# A minibinder for a Desulfobacteraceae cytoplasmic protein

The target is a cytoplasmic protein from Desulfobacteraceae, or possibly one domain of it.

Target sequence: MQRTKTITIGERDITIKELSVAQIRDMMDEMEKEKITTIDLLFPDSLPPVAIAGSTGISVKKLEEDFSPSELKQVIDGVENLNPFFANMMSRMAKIGEAVLKEKASTPPAVN

The site combines methionine-bearing helices with loops and several acidic side chains. The binder has 90 residues and meets it mainly through helix 1.

Starting binder: DNVEKLRRFLGYVNRRKLVAIIVKGKRKIRREGSGEALEELIRAFRDYLRSLSNPSLDLAEEALRQILDAGVISEDEFREFIRVAREALR

Here is the predicted structure of the unmutated complex.
């Protein structure tokens, strides 16, 4: 059963749902076509906008139109909290570079 | 077939990480206005590309084109990042 949580922003109630495995699979198949959005520019370390839209039922366009950056931050945080496995998977896939960057900050470049 | 889907998804994740590195680096340069911040950005970009198990110039170029089109970097900066990527990947 997908977990849900309702958050209130101003006088709006927004229902956030845990993404199903099928939804995640379908997003992964289509994500390579996604262009960067203003949401990506504001929140470059967050789950991608298509995942935020899938979890909230609010299109990317409406996410941009209907929320201030601080309000959108609350929505994004709620989505990431309900989708910890997907957020963790995205973070792990990106972390290969972070480990190398941390080592380089303390050690000169070496021949691999 | 699932291996191919995972590769495409990993490519997407890696492109998003390259975008994040550049966006955050540009914010730092704007905030600090220093050549040191620019050198840090170039180093982070190069180091991330070298850290990938199967890096390609195509992956870097696609990410760079997206942020060029979004107005985050100039054409001159795009050319510089391409040159850095070519050197990093030999």
């Amino acid at each position: 059963m997908q977990r849900t949580k309702t958050i209130t922003i101003g006088e709006r109630d927004i229902t956030i749902k845990e993404l199903s495995v099928a939804q995640i699979r379908d997003m992964m198949d289509e994500m390579e076509k996604e262009k960067i959005t203003t949401i990506d520019l504001l929140f470059p370390d967050s789950l991608p906008p298509v995942a935020i839209a899938g979890s909230t039922g609010i299109s990317v366009k409406k996410l941009e139109e209907d929320f201030s950056p601080s309000e959108l931050k609350q929505v994004i945080d709620g989505v990431e909290n309900l989708n910890p496995f997907f957020a963790n998977m995205m973070s792990r896939m990106a972390k290969i570079g972070e480990a190398v960057l941390k080592e380089k900050a303390s050690t000169p470049p070496a021949v691999n | 077939d699932n291996v191919e889907k995972l590769r495409r998804f990993l490519g997407y994740v890696n492109r998003r990480k390259l975008v994040a590195i550049i966006v955050k680096g540009k914010r730092k340069i704007r905030r600090e206005g220093s050549g040191e911040a620019l050198e840090e950005l170039i180093r982070a970009f190069r180091d991330y590309l070298r850290s990938l198990s199967n890096p390609s110039l195509d992956l870097a170029e696609e990410a760079l084109r997206q942020i060029l089109d979004a107005g985050v970097i100039s054409e001159d900066e795009f050319r510089e990042f391409i040159r850095v990527a070519r050197e990093a990947l030999r």

All structures and binding effects here come from computational prediction, not measurement. Each candidate mutates the parent sequence, meaning the best binder so far, and is compared with it.

## Helix 1 and the target's helices

Q: Predict the consequence of Lys5→Arg with Tyr12→Ile for target engagement.

A: Probably little change, so the parent stays. The pose shifts, and position 5 loses its salt bridge to target Asp29. Ile12 keeps target Met31 but exchanges Pro48 for Glu32.

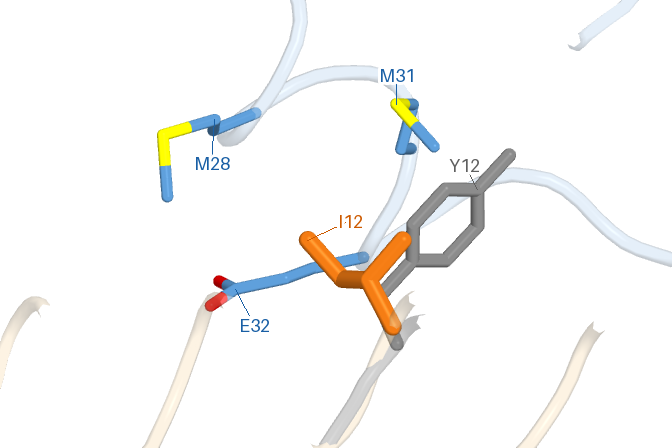
Tyr12→Ile near target Met28, Met31 and Glu32, with the old side chain gray, the new one orange and target residues blue. Here and below, any dashes link polar atoms that lie close in one sampled model; the text goes by what most predictions agree on, which may be fewer bonds.

Q: Does predicted binding go down after Val13→Tyr?

A: No, it goes up, and this candidate becomes the parent. Tyr13 keeps target Met90 and Ala94 and trades Met93 for Ser91. The pose shifts, bringing binder Leu6 against target Gly97 and Val100. The broad ring may suit this surface better than compact valine.

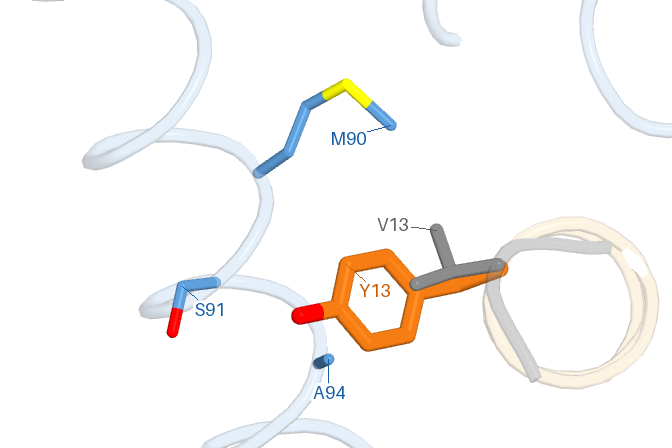
Val13→Tyr beside target Met90, Ser91 and Ala94.

Q: Is the Tyr13→Val, Gln66→Glu candidate predicted to strengthen or weaken binding?

A: Weaken it, so it is dropped. Val13 returns to target Met93 and gives up Ser91. Glu66 still touches target Ile36 but loses glutamine's hydrogen bond to its backbone. Both losses may matter.

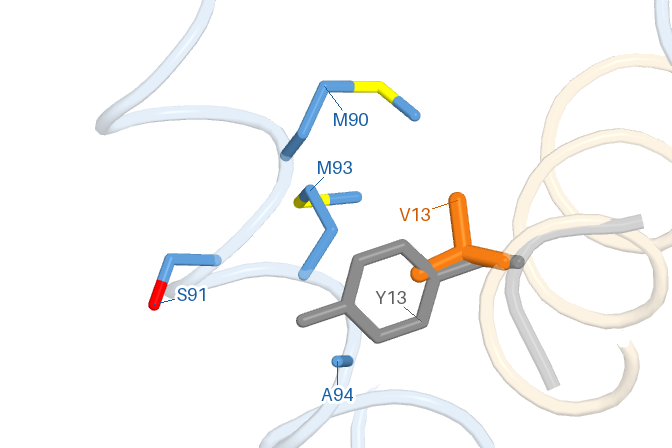
Tyr13→Val with target Met90, Ser91, Met93 and Ala94.

Q: What should Arg7→Leu with Leu10→Ile do to engagement?

A: Probably very little, and the parent stands. Leu7 lies against target Leu101 as arginine does. Ile10 retains target Ala94 and Gly97 while losing Glu98, so similar packing apparently suffices.

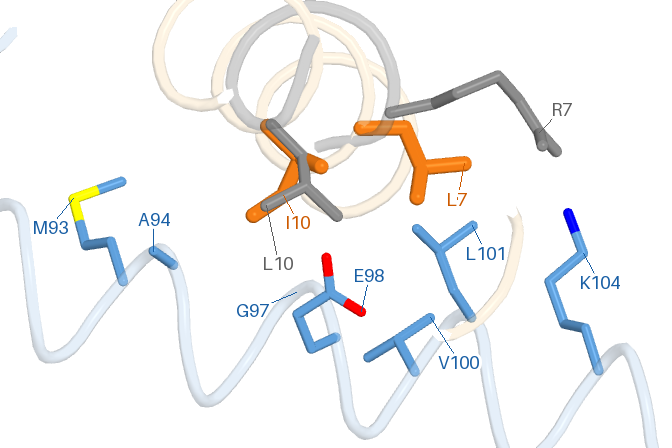
Arg7→Leu and Leu10→Ile near target Ala94, Gly97, Glu98 and Leu101.

Q: After Leu10→Pro and Tyr13→Ile, is binding expected to fall?

A: Yes, steeply, and neither is kept. No reliable pose emerges. Both original residues touch target Ala94, and proline may also disrupt helix 1 because it lacks a backbone hydrogen-bond donor.

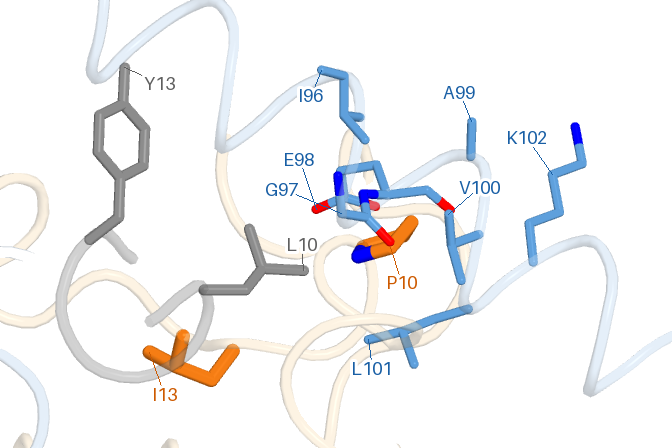
Leu10→Pro and Tyr13→Ile overlaid near target Gly97, Glu98 and Leu101.

## The edges of the interface

Q: Do Lys5→Arg and Ile42→Leu strengthen or weaken predicted binding?

A: They strengthen it, and both enter the parent. Where Lys5 only grazes target Asp29, Arg5 forms a salt bridge. Position 42 has no lasting target contact either way. The bridge is a plausible cause, though the earlier Arg5 candidate lacks it and Leu42 could act indirectly.

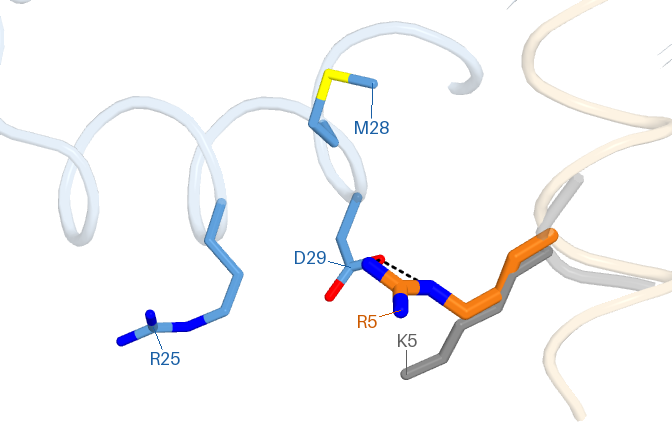
Lys5→Arg near target Arg25, Met28 and Asp29.

Q: Predict how Pro55→Glu with Glu80→Met affects engagement.

A: It probably weakens, so the parent is retained. Neither position steadily touches the target before or after. Contacts around target Ile36 rearrange and binder Asn54 leaves target Lys102, but the cause is unclear.

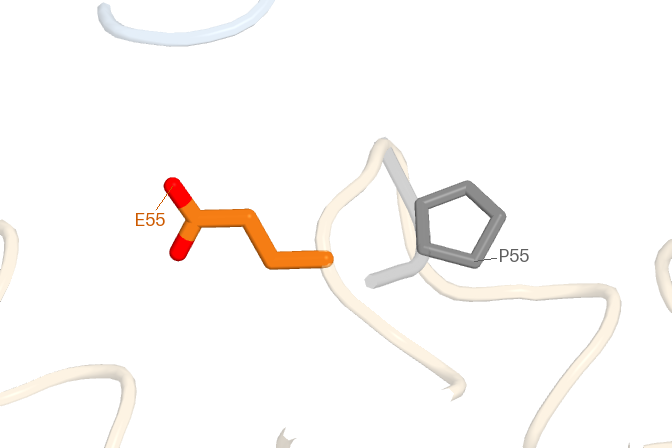
Pro55→Glu, with no target residue close enough to be drawn.

Q: Does modelled binding decline with Arg5→Glu and Lys24→Gln?

A: Yes, and the candidate is set aside. Glu5 puts a negative charge beside target Asp29, while Gln24 reduces a salt bridge with target Asp45 to a hydrogen bond. These aspartates likely prefer positive partners.

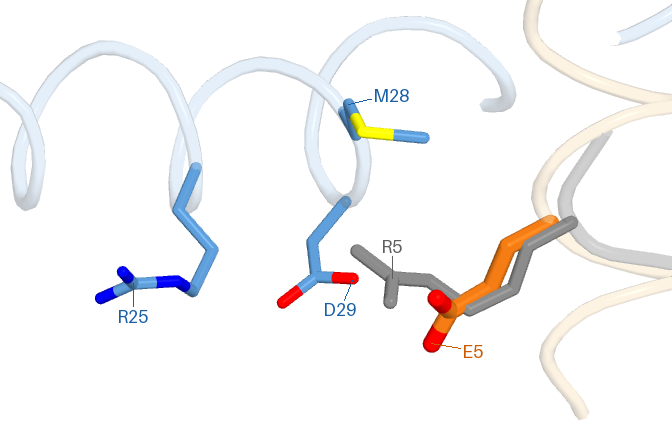
Arg5→Glu near target Arg25, Met28 and Asp29.

Q: Is Arg7→Trp predicted to strengthen or weaken binding?

A: Neither, so Arg7 remains. Tryptophan keeps target Leu101 and also reaches Pro109, without evident benefit. Position 7 seems tolerant of different side chains.

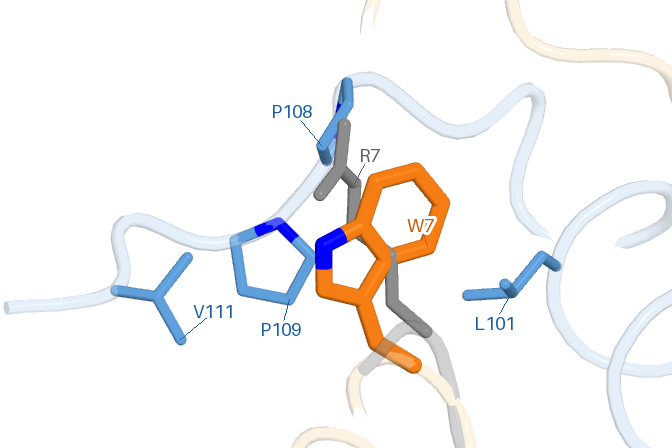
Arg7→Trp beside target Leu101 and Pro109.

Q: What is the likely effect of Ile67→Glu with Val72→Ile on engagement?

A: Probably a large loss, and both are discarded. The complex cannot be placed with confidence. In the parent, Ile67 rests on target Ile36 and Val72 only brushes target Leu41. A charge against nonpolar Ile36 is the likelier problem, though it is not tested alone.

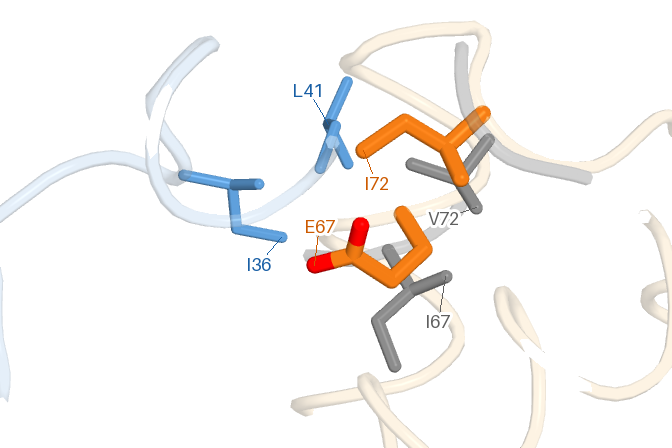
Ile67→Glu and Val72→Ile overlaid near target Ile36 and Leu41.

## Along helix 1 and its neighbours

Q: Is binding predicted to drop with Tyr13→Ile alone?

A: Yes, sharply, so Tyr13 stays. Isoleucine touches target Met90 and Met93 but loses Ser91 and Ala94. The pose shifts, and binder Leu6 and Arg7 lose their packing. Like valine, this branched side chain seems unable to seat the helix as tyrosine does.

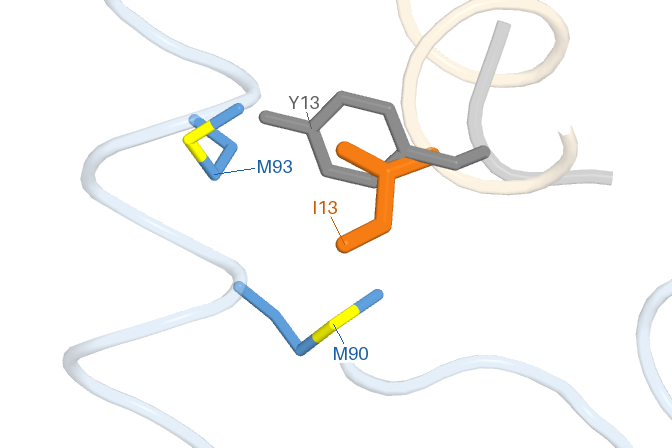
Tyr13→Ile beside target Met90 and Met93.

Q: Would Arg15→His with Ala20→Gly strengthen or weaken modelled binding?

A: Weaken it greatly, leaving the parent in place. His15 keeps target Ile36 but loses the hydrogen bond to the Glu34 backbone. Gly20 hardly reaches target Pro44, which alanine's methyl group covers, and may also loosen the helix.

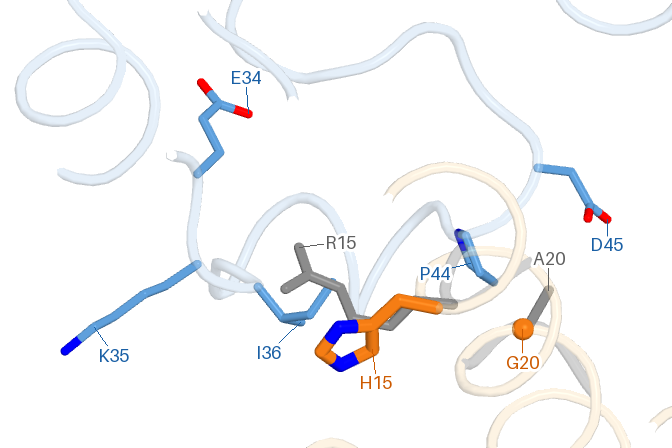
Arg15→His and Ala20→Gly near target Glu34, Ile36 and Pro44.

Q: Predict the result of Leu6→Phe with Phe9→Leu for engagement.

A: Probably much weaker engagement, so neither is adopted. No dependable pose results. The parent's Phe9 spans target Met28, Met31, Met90, Met93 and Ala94, and leucine may underfill that patch. A ring at position 6 may crowd target Gly97 and Val100.

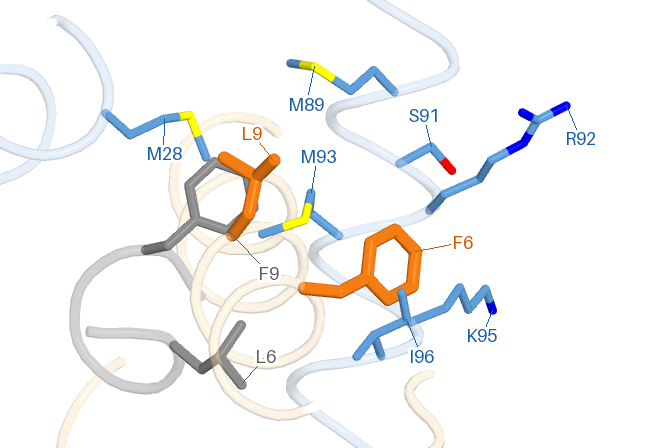
Leu6→Phe and Phe9→Leu overlaid near target Met28, Met93 and Ile96.

Q: Do Phe9→Val and Ser53→His lower predicted binding?

A: Yes, by a wide margin, and the parent is unchanged. Val9 keeps only target Met28 and Met93. His53 touches target Glu98, but the backbone hydrogen bond there is gone. Both candidates that shrink Phe9 suggest its ring matters, although each carries another mutation.

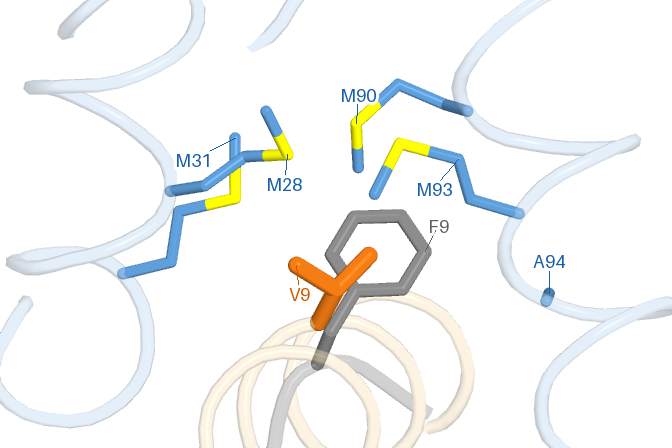
Phe9→Val among target Met28, Met31, Met90, Met93 and Ala94.

Q: Is Arg8→Pro with Tyr13→Phe expected to strengthen or weaken binding?

A: Weaken it severely, so it is not carried forward. The pose becomes uncertain. Proline removes the side chain that pairs with target Glu32 and may kink helix 1, so this says little about whether Tyr13 needs its hydroxyl.

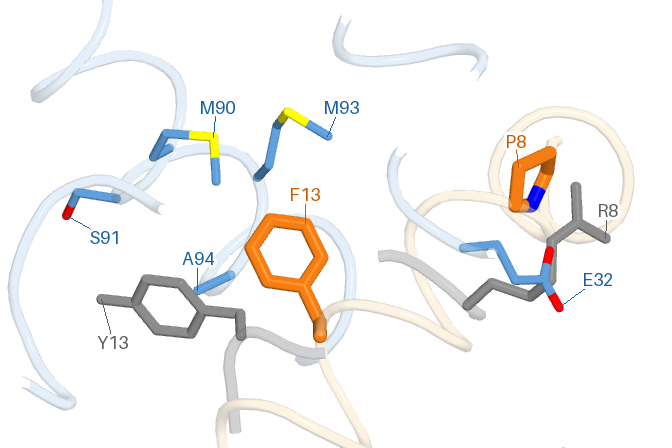
Arg8→Pro and Tyr13→Phe near target Glu32, Met90, Ser91 and Ala94.

Q: How should engagement respond to Arg15→Val with Val19→Phe?

A: It probably falls a long way, and the parent holds. No trustworthy pose is found. Both original residues lie against target Ile36. Valine cannot supply arginine's hydrogen bond to target Glu34, and phenylalanine may be too bulky.

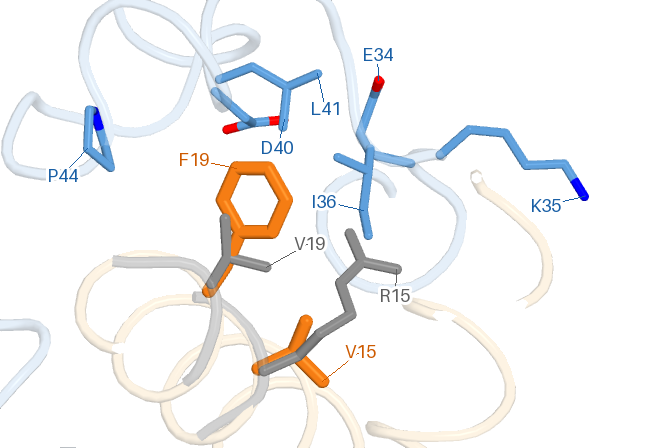
Arg15→Val and Val19→Phe overlaid near target Glu34, Ile36 and Leu41.

Q: After Leu6→Arg and Arg16→Ala, does computed binding go down?

A: Yes, heavily, and both are rejected. The binder has no well-defined placement. Alanine cannot replace Arg16's salt bridge to target Asp40, hydrogen bond to the Ser46 backbone or packing on Pro48. Arg6 also brings charge to a nonpolar contact.

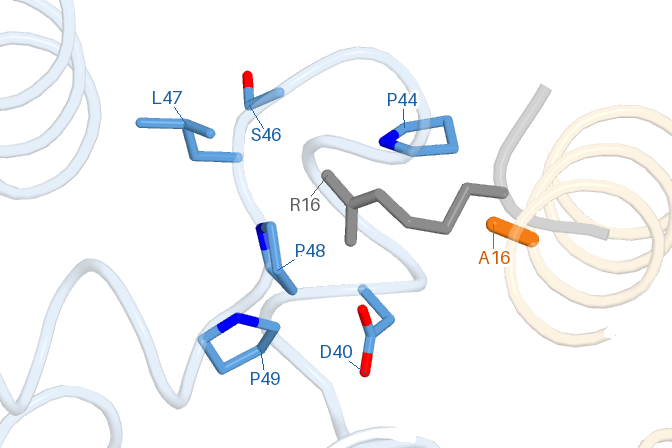
Arg16→Ala near target Asp40, Ser46 and Pro48.

Q: Is Asn14→Ile with Pro55→Glu predicted to strengthen or weaken binding?

A: Strengthen it, and both are kept. Unlike proline, Glu55 packs against target Leu101, Lys102 and Ala105, while binder Leu6 moves onto target Ile96. Position 14 has no steady target contact before or after. Glu55 makes no such contacts in the earlier, weaker candidate with Met80, so Ile14 may help position it, but neither mutation is isolated.

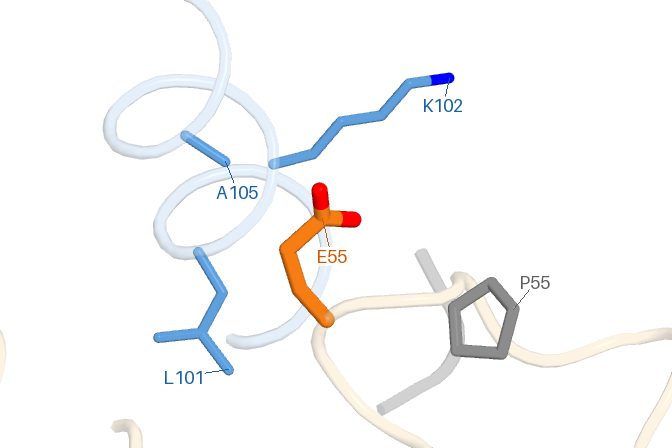
Pro55→Glu beside target Leu101, Lys102 and Ala105.

## The whole interface

The best design carries Lys5→Arg, Val13→Tyr, Asn14→Ile, Ile42→Leu and Pro55→Glu. It is predicted to bind far better than the starting binder, with a confidently modelled interface.

Final binder: DNVERLRRFLGYYIRRKLVAIIVKGKRKIRREGSGEALEELLRAFRDYLRSLSNESLDLAEEALRQILDAGVISEDEFREFIRVAREALR

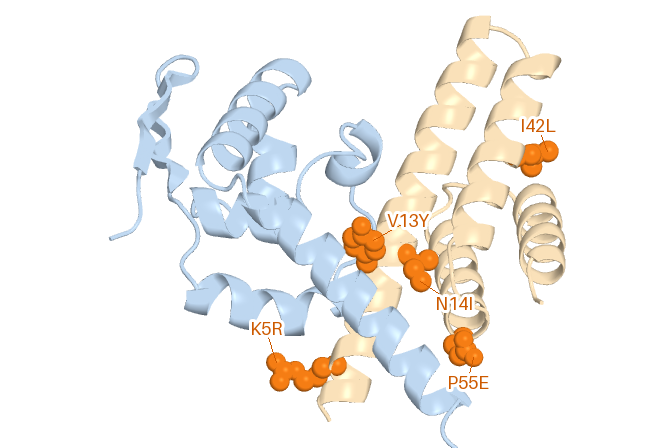
The final complex, with the target pale blue, the binder pale orange and side chains that differ from the start as orange spheres.

The predictions favor an unbroken helix 1 with Phe9 on the target's methionine patch and Tyr13 across target Met90, Ser91 and Ala94. Tyr13 has the firmest support, since most other positions change only in pairs.

Around that core, they favor positive side chains facing target acids: Arg5 with Asp29, Arg8 with Glu32, Arg16 with Asp40 and Lys24 with Asp45. Binder Arg15 adds a hydrogen bond to the target's Glu34 backbone. Aliphatic residues suit binder positions 6 and 10, as well as 19 and 67 against target Ile36 and 20 against target Pro44. Glu55 is favored in the company of Ile14, and position 7 is permissive.

The predictions argue against prolines in helix 1, smaller residues at 9, valine or isoleucine at 13, shortening Arg15 or Arg16, and negative charge beside target Asp29 or Ile36.